Student: The target is a DUF2505 domain-containing protein from an unclassified Rhodococcus, possibly just one domain of it. Its sequence is: MPKSFATTIELEHDLEAVHAALTDEAYWQFRLRESASAEVTIESPGPGALSVKVVETTDPEKFPAVVRAVVRGPMKIERTDSWGPLVDSRAKGQFGGRSNAIPVTIKGTFVLRGTNSGCAIDVEGSVKVKIPLVGGQIESLAKQMVMQMIERDGGEIHDWLTR

The binder is a 125-residue nanobody, numbered sequentially along the chain rather than by an antibody scheme. It starts as: EVQLQASGGGFVQPGGSLRLSCAASGYTISTYVMGWFRQAPGKEREFVSAILGVGSGYTYYADSVKGRFTISRDNSKNTVYLQMNSLRAEDTATYYCAPLRPLFFFFVVSDYSYWGQGTQVTVSS

Modelled complex:
């Protein structure tokens, strides 16, 4: 059973500025400034749109024991994001995630919208892990980690806009 | 050399509050991610909270403490704090602070040698 999640990233920045960052190759390269083990592939399918793929290689020993018990060797985490153009003060996006080390599937959607104090990104998605006996434990942990990734996205957008 | 000293632990009743401090020397917290971890007897050390040093000062929380704990920093004192409210028996643990290295997706512990002795928090009626 996939575990569903929803959250909202609140940002005290203009809607247009946040959308411009999310669809700017320079923003995504900026995010690599502290990560030597990540690779970013970027495509621009049209005006005001962006597709990005990030692959990060990490050591499984940095993770909880339940993960370390099922992972052998370097762990590659792949995330894909796509953002469409800003239309009627909204932009839509999608994300997906997977790993070579664990049979995990992550899917979700983004909606960027304005608010009284700036803008917000509404996030909805699901996580599924296909591992017998311990899959539910790893699935719950993977959901927590995805939620932290999404909160990290908010912080990175803020850092970019205040650089 | 880096030294991190966690303090402020103690004995408290359920529903009570405590404020932990983590003073750093040989290490400027304003430019790094700082995190709180905890370890109950016989369990793995687990993530509690993190605060960014560079840029926004964004804060992160484990689901189990969200809404009850607040991480903060005072750069003039080179110190990170963890305000713990609405404490529960399950929060009983030794609490540690550590510098974190951001990866693209996650925060990981920079170096396990930076773990100090920690500070004990005991929540019991």
């Amino acid at each position: 059973m996939p575990k569903s999640f929803a959250t909202t990233i609140e940002l005290e920045h203009d809607l247009e500025a946040v959308h411009a960052a999310l669809t700017d190759e320079a923003y995504w390269q900026f995010r690599l400034r502290e990560s030597a083990s990540a690779e970013v592939t970027i495509e621009s399918p049209g005006p005001g749109a962006l597709s990005v793929k990030v692959v990060e290689t990490t050591d499984p020993e940095k993770f909880p024991a339940v993960v370390r018990a099922v992972v052998r060797g370097p762990m590659k985490i792949e995330r894909t994001d796509s953002w469409g153009p800003l239309v009627d003060s909204r932009a839509k996006g999608q994300f997906g995630g997977r790993s070579n080390a664990i049979p995990v599937t992550i899917k979700g959607t983004f909606v960027l919208r304005g608010t009284n104090s700036g803008c917000a990104i509404d996030v909805e998605g699901s996580v599924k892990v296909k591992i017998p006996l311990v899959g539910g434990q790893i699935e719950s942990l993977a959901k927590q980690m995805v939620m932290q990734m999404i909160e990290r996205d908010g912080g990175e957008i803020h850092d970019w806009l205040t650089r | 050399e880096v030294q991190l000293q966690a303090s402020g632990g103690g004995f408290v009743q359920p529903g009570g509050s405590l404020r932990l401090s983590c003073a750093a020397s040989g290490y400027t917290i304003s430019t790094y991610v700082m995190g709180w971890f905890r370890q109950a007897p016989g369990k793995e050390r687990e993530f509690v909270s993190a605060i960014l040093g560079v840029g926004s000062g964004y804060t992160y929380y484990a689901d189990s403490v969200k809404g009850r704990f607040t991480i903060s920093r005072d750069n003039s004192k080179n110190t990170v704090y963890l305000q713990m409210n609405s404490l529960r028996a399950e929060d009983t643990a030794t609490y540690y602070c550590a510098p974190l290295r951001p990866l693209f997706f996650f925060f990981v512990v920079s170096d396990y040698s930076y773990w100090g002795q920690g500070t004990q928090v005991t929540v019991s009626s």

What is the site like?

Tutor: Helices and strands of the target supply hydrophobic residues such as W28, L32, V54, I77 and M149, with charged ones like E56, R152 and D159 nearby. The binder meets them with CDR3, CDR2 and some framework. All structures and binding outcomes here are computed, not measured.

Student: The first trial is F107W, in CDR3. How does it stack up against the starting design on predicted binding?

Tutor: Behind it. The binder's F107 rests against the target's R152, whose flat charged end can pair well with an aromatic ring. With tryptophan, the binder has no reliable modelled placement. The larger ring may not fit, though there are no new contacts to confirm that.

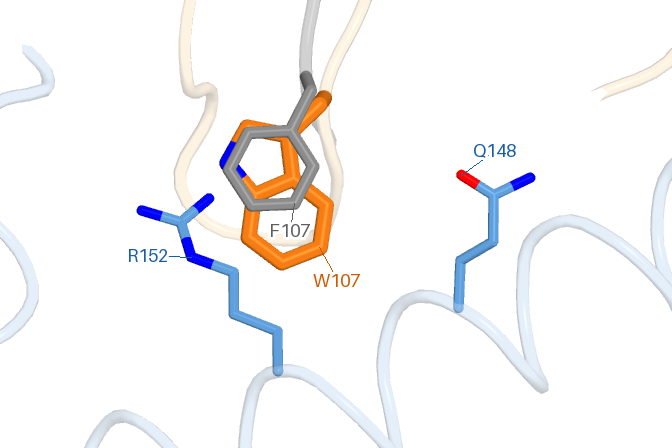
F107W beside the target's Q148 and R152, with the old side chain gray, the new one orange and target residues blue. The close-ups each come from a single predicted structure, whose polar contacts are dashed; the discussion ignores those that don't recur across predictions.

Student: Weaker or stronger, by prediction: the binder with S56V in CDR2?

Tutor: Weaker. The binder's S56 touches the target's H158 and makes a backbone-mediated hydrogen bond with D159. The valine variant cannot be placed with confidence. A branched, greasy side chain probably suits this polar spot less than a small hydroxyl does.

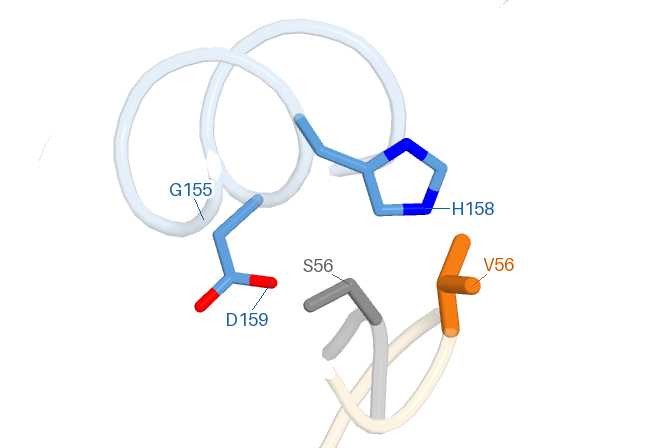
S56V laid onto the earlier design's pose, near the target's G155, H158 and D159.

Student: Does F107M push the expected affinity up or down?

Tutor: Down. Methionine is hydrophobic but flexible, with no ring to lay against the target's R152, and the binding arrangement is again uncertain. Taken with tryptophan, this suggests that phenylalanine's particular size and shape matter.

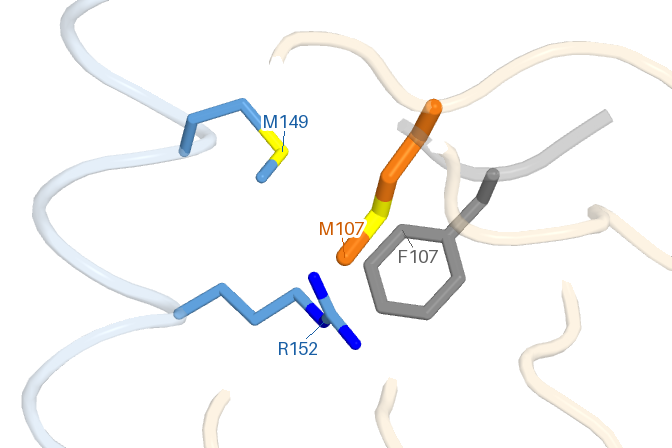
F107M with the target's M149 and R152.

Student: How does F104I, also in CDR3, compare with the starting design in the predictions?

Tutor: It falls behind. The binder's F104 nestles among the target's W28, R31, L32, A38 and V54, with backbone hydrogen bonds to S35 and E56. Isoleucine leaves the pose in doubt. It is still hydrophobic, but probably too short and branched to fill that pocket.

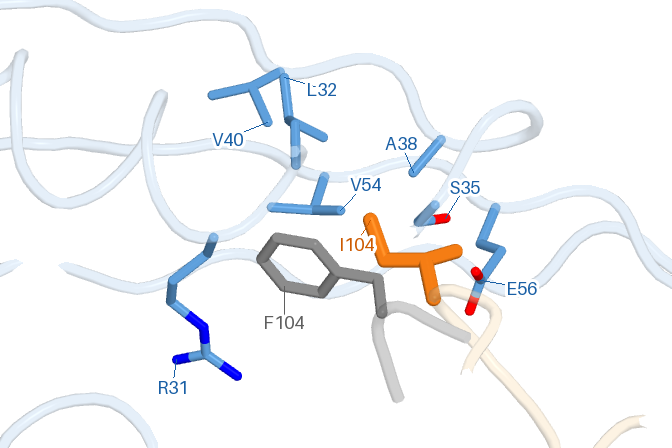
F104I laid onto the earlier design's pose, among the target's R31, L32, A38, V40 and V54.

Student: Is the binder with F105E, next along the loop, predicted to be weaker or stronger?

Tutor: Weaker. The binder's F105 lies against the target's V54, E56, I77, R79 and M149, and has a backbone hydrogen bond with E56. No trustworthy pose emerges for glutamate. Although R79 could offer a partner, the charge would sit among hydrophobic residues and near E56, which is probably costly.

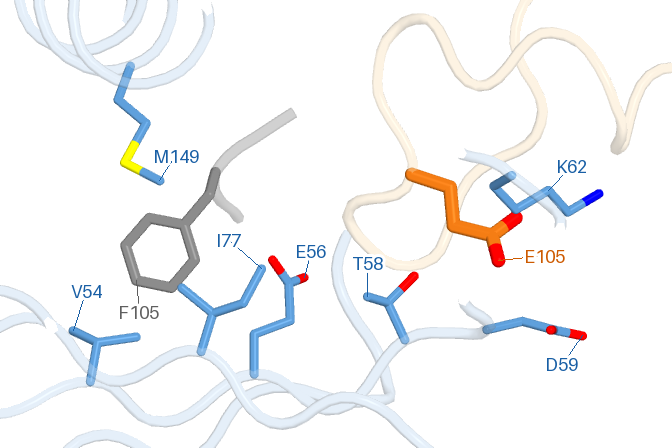
F105E laid onto the earlier design's pose, near the target's V54, E56, I77 and M149.

Student: What is your view of S110D, later in CDR3: does modelled affinity go up or down?

Tutor: Up, and this variant becomes the current lead. Neither serine nor aspartate holds a lasting contact with the target, though the binder's F104 now also reaches the target's V40. The mutation may influence how the loop sits, but the contacts don't establish why it helps.

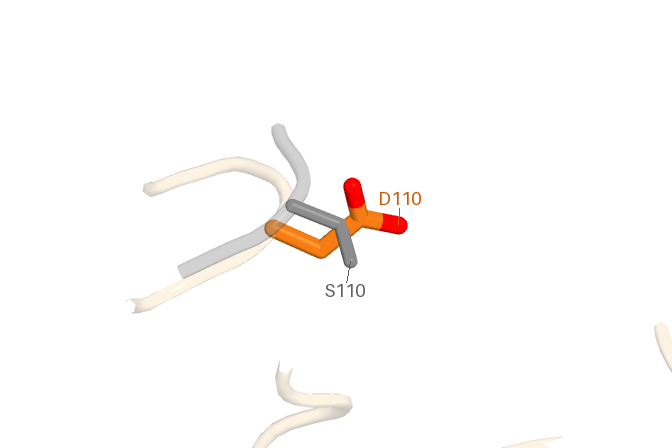
S110D, with no target residue close enough to be drawn.

Student: The next trial pairs Y32R in CDR1 with L52K in CDR2. Where does it stand against the current lead on predicted binding?

Tutor: Far ahead, so both mutations are carried forward with S110D. The binder's position 32 makes no consistent contact before or after. Its L52 only grazes the target's D159, whereas K52 forms salt bridges with E156 and D159. That pairing plausibly outweighs repulsion from the target's nearby R33 and R152, but neither mutation is tried alone, so the credit cannot be divided.

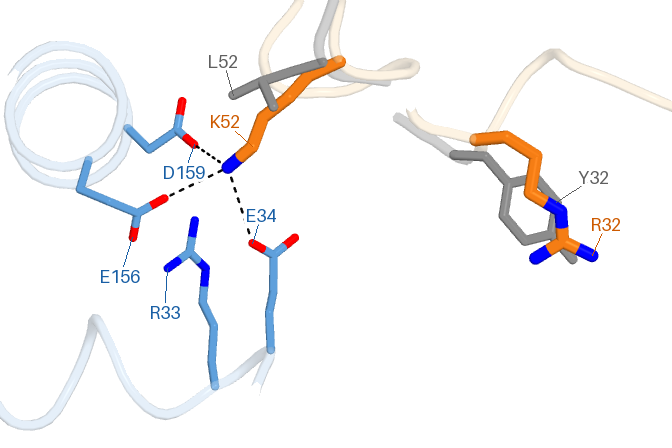
L52K and Y32R, with the target's R33, E34, E156 and D159.

Student: Weaker or stronger in the model: L103S together with F105L, both in CDR3?

Tutor: Weaker. Serine keeps position 103's backbone hydrogen bond with the target's R152 and adds a hydrogen bond to E56. Leucine retains most of the contacts of F105 but loses the target's V54. Elsewhere, the binder's F104 gains a backbone hydrogen bond with R31, and its F106 loses the target's F63. Looser hydrophobic packing may outweigh the new bonds, though either mutation could be responsible.

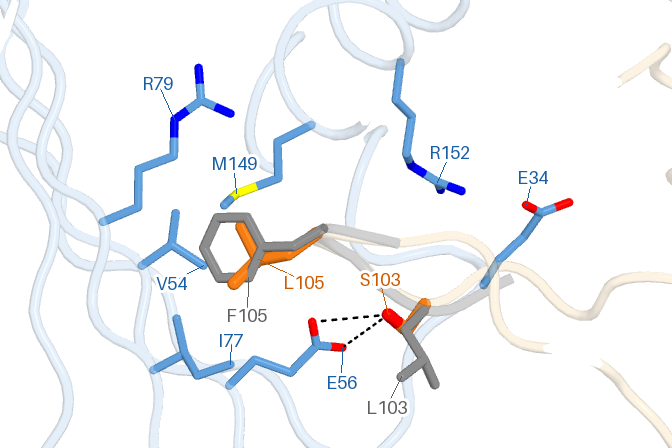
F105L and L103S, with the target's V54, E56, I77, R79, M149 and R152.

Student: Would F104G move the computed affinity up or down?

Tutor: Down, by a large margin. Glycine removes the ring that sits among the target's W28, R31, L32, A38, V40 and V54, and no dependable pose remains. It would leave the pocket empty and may make the loop floppier. As with isoleucine, the likely lesson is that this pocket needs filling.

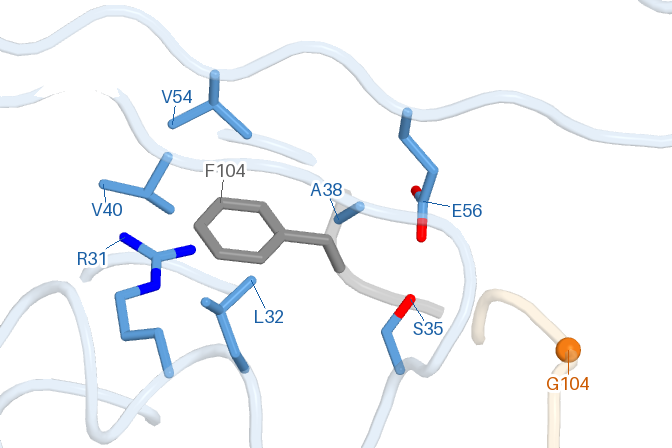
F104G laid onto the earlier design's pose, with the target's R31, L32, A38, V40 and V54.

Student: How does F106E, in CDR3, measure up to the current lead on expected binding?

Tutor: Far behind. The binder's F106 fits against the target's F63, I77, M145 and M149. Glutamate keeps the backbone hydrogen bond with R152 and finds a hydrogen bond to the target's T58, but gives up all that packing. The binder's F104 also loses A38, and its D63 loses M147. A new polar contact seems poor compensation for putting a charge into a greasy patch.

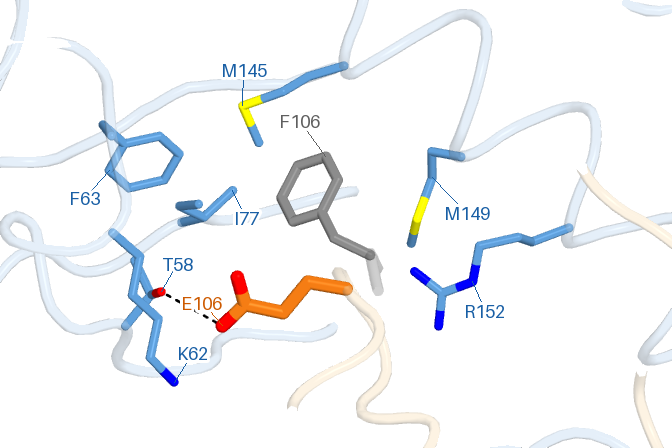
F106E with the target's T58, F63, I77, M145, M149 and R152.

Student: Is predicted binding weaker or stronger with L103F?

Tutor: Much weaker. In the current lead, the binder's L103 has a backbone hydrogen bond with the target's R152. Phenylalanine leans on the target's E56 and T58 instead, and that bond disappears. Perhaps the ring shifts the loop to make room for itself, so added contact comes at the expense of fit.

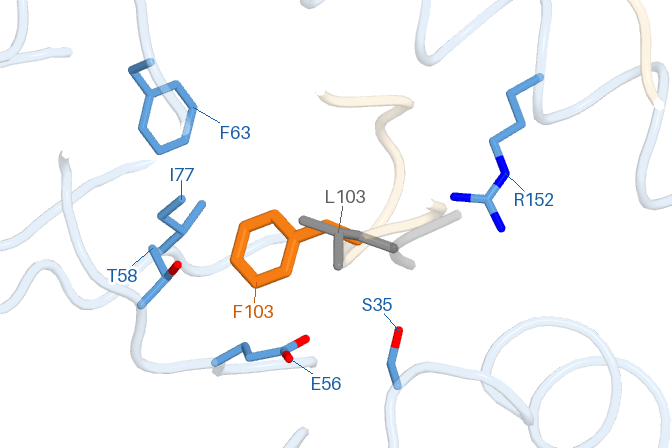
L103F with the target's E56, T58 and R152.

Student: I'd like your opinion on L103S combined with F105S. Is affinity expected to go up or down?

Tutor: Sharply down. The model cannot settle on a pose, so the binder's bond to the target's R152 and its packing around V54, I77 and M149 are no longer assured. This variant differs from the earlier L103S and F105L pair only at 105, and it falls further. With serine at 103, at least, a hydrophobic side chain at 105 appears to serve better than a small polar one.

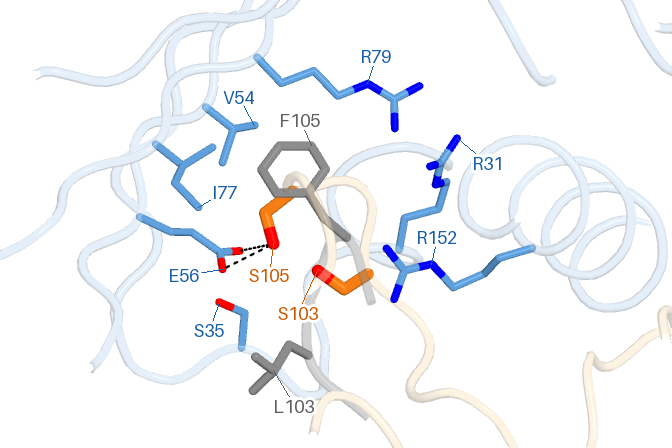
F105S and L103S, with the target's V54, E56, I77, R79 and R152.

Student: How does F105Y fare against the current lead in predicted binding?

Tutor: It trails. Tyrosine still touches the target's V54, R79 and M149, but loses I77 and both the packing and the backbone hydrogen bond with E56. The binder's F104 gains a backbone hydrogen bond with R31, while its Y58 loses G154. The added hydroxyl probably makes the ring sit differently, so being aromatic is not enough here.

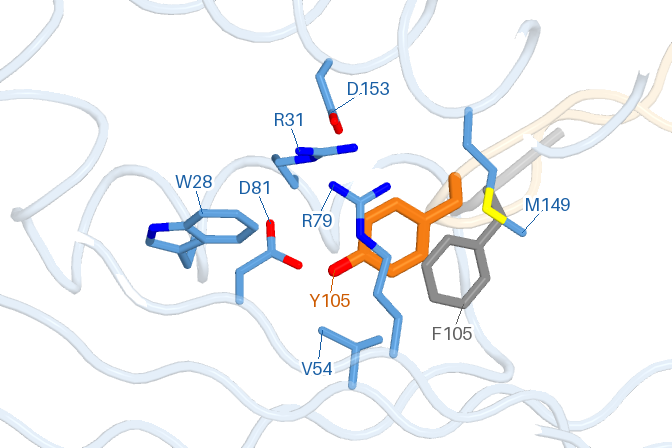
F105Y with the target's W28, R31, V54, R79 and M149.

Student: Weaker or stronger, as computed: the binder with G57D in CDR2?

Tutor: Stronger, and it takes over as the current lead. Glycine has no persistent contact with the target, while aspartate hydrogen-bonds to H158. Backbone-mediated hydrogen bonds also appear from the binder's Y61 to the target's E151, and from its D110 and Y112 to K62. A carboxylate is a good partner for histidine, and may help seat the whole binder.

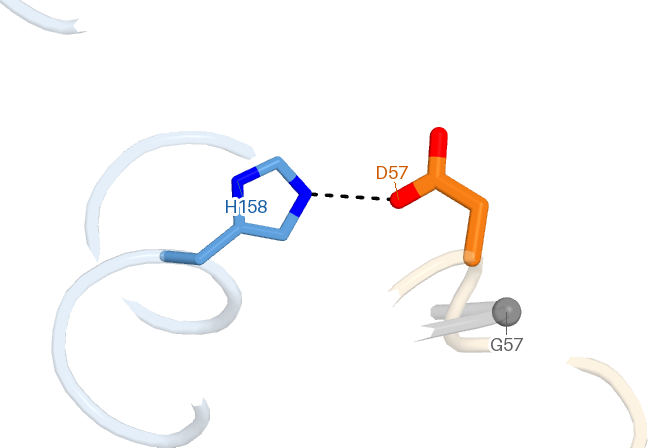
G57D with the target's H158.

Student: Does D57N then send the predicted affinity up or down?

Tutor: Down, so aspartate stays. Asparagine is similar in size but neutral, and the hydrogen bond to the target's H158 goes. So do the binder's Y61 bond with E151, its L103 contact with E56 and its Y112 packing against K62. Since neither glycine nor asparagine holds H158, the negative charge seems to matter.

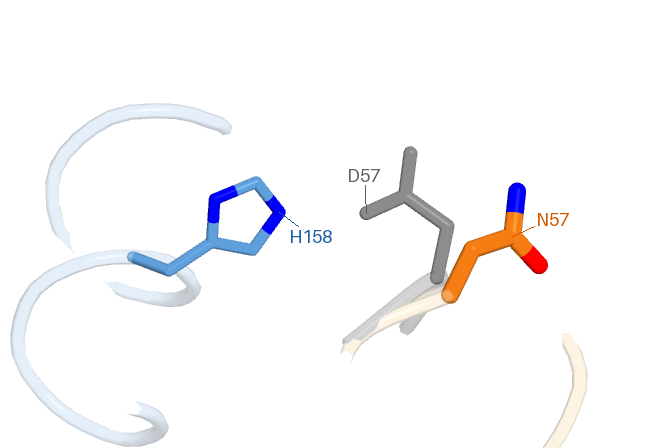
D57N with the target's H158.

Student: Which design comes out best overall?

Tutor: The one carrying Y32R, L52K, G57D and S110D. It is predicted to bind far better than the starting design, and its interface is modelled with confidence. Its sequence is: EVQLQASGGGFVQPGGSLRLSCAASGYTISTRVMGWFRQAPGKEREFVSAIKGVGSDYTYYADSVKGRFTISRDNSKNTVYLQMNSLRAEDTATYYCAPLRPLFFFFVVDDYSYWGQGTQVTVSS

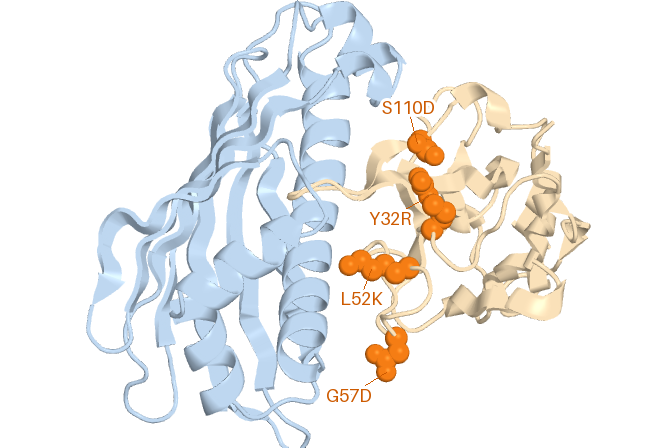
The final complex, with the target pale blue, the binder pale orange and the side chains that differ from the start as orange spheres.

Student: So what does this target want from a binder?

Tutor: The predictions favor a core of CDR3 phenylalanines. F104 fills the target's pocket around W28, L32 and V54, F105 lies against V54, I77 and M149, F106 covers F63 and M145, and F107 rests on R152. Beside them, leucine is favored at 103, with its backbone bond to R152.

Around that core, they favor polar side chains matched to their neighbors: K52 facing the target's E34, E156 and D159, a serine at 56 near D159, and D57 facing H158. The binder's framework helps through Y60 and K66 at the target's E151. Aspartate at 110 is favored for less clear reasons, and R32 is supported only in company with K52.

The predictions argue against shrinking the core rings, replacing them with charges, or enlarging them at 105 and 107. They also disfavor a ring at 103, valine at 56 and removing the charge at 57.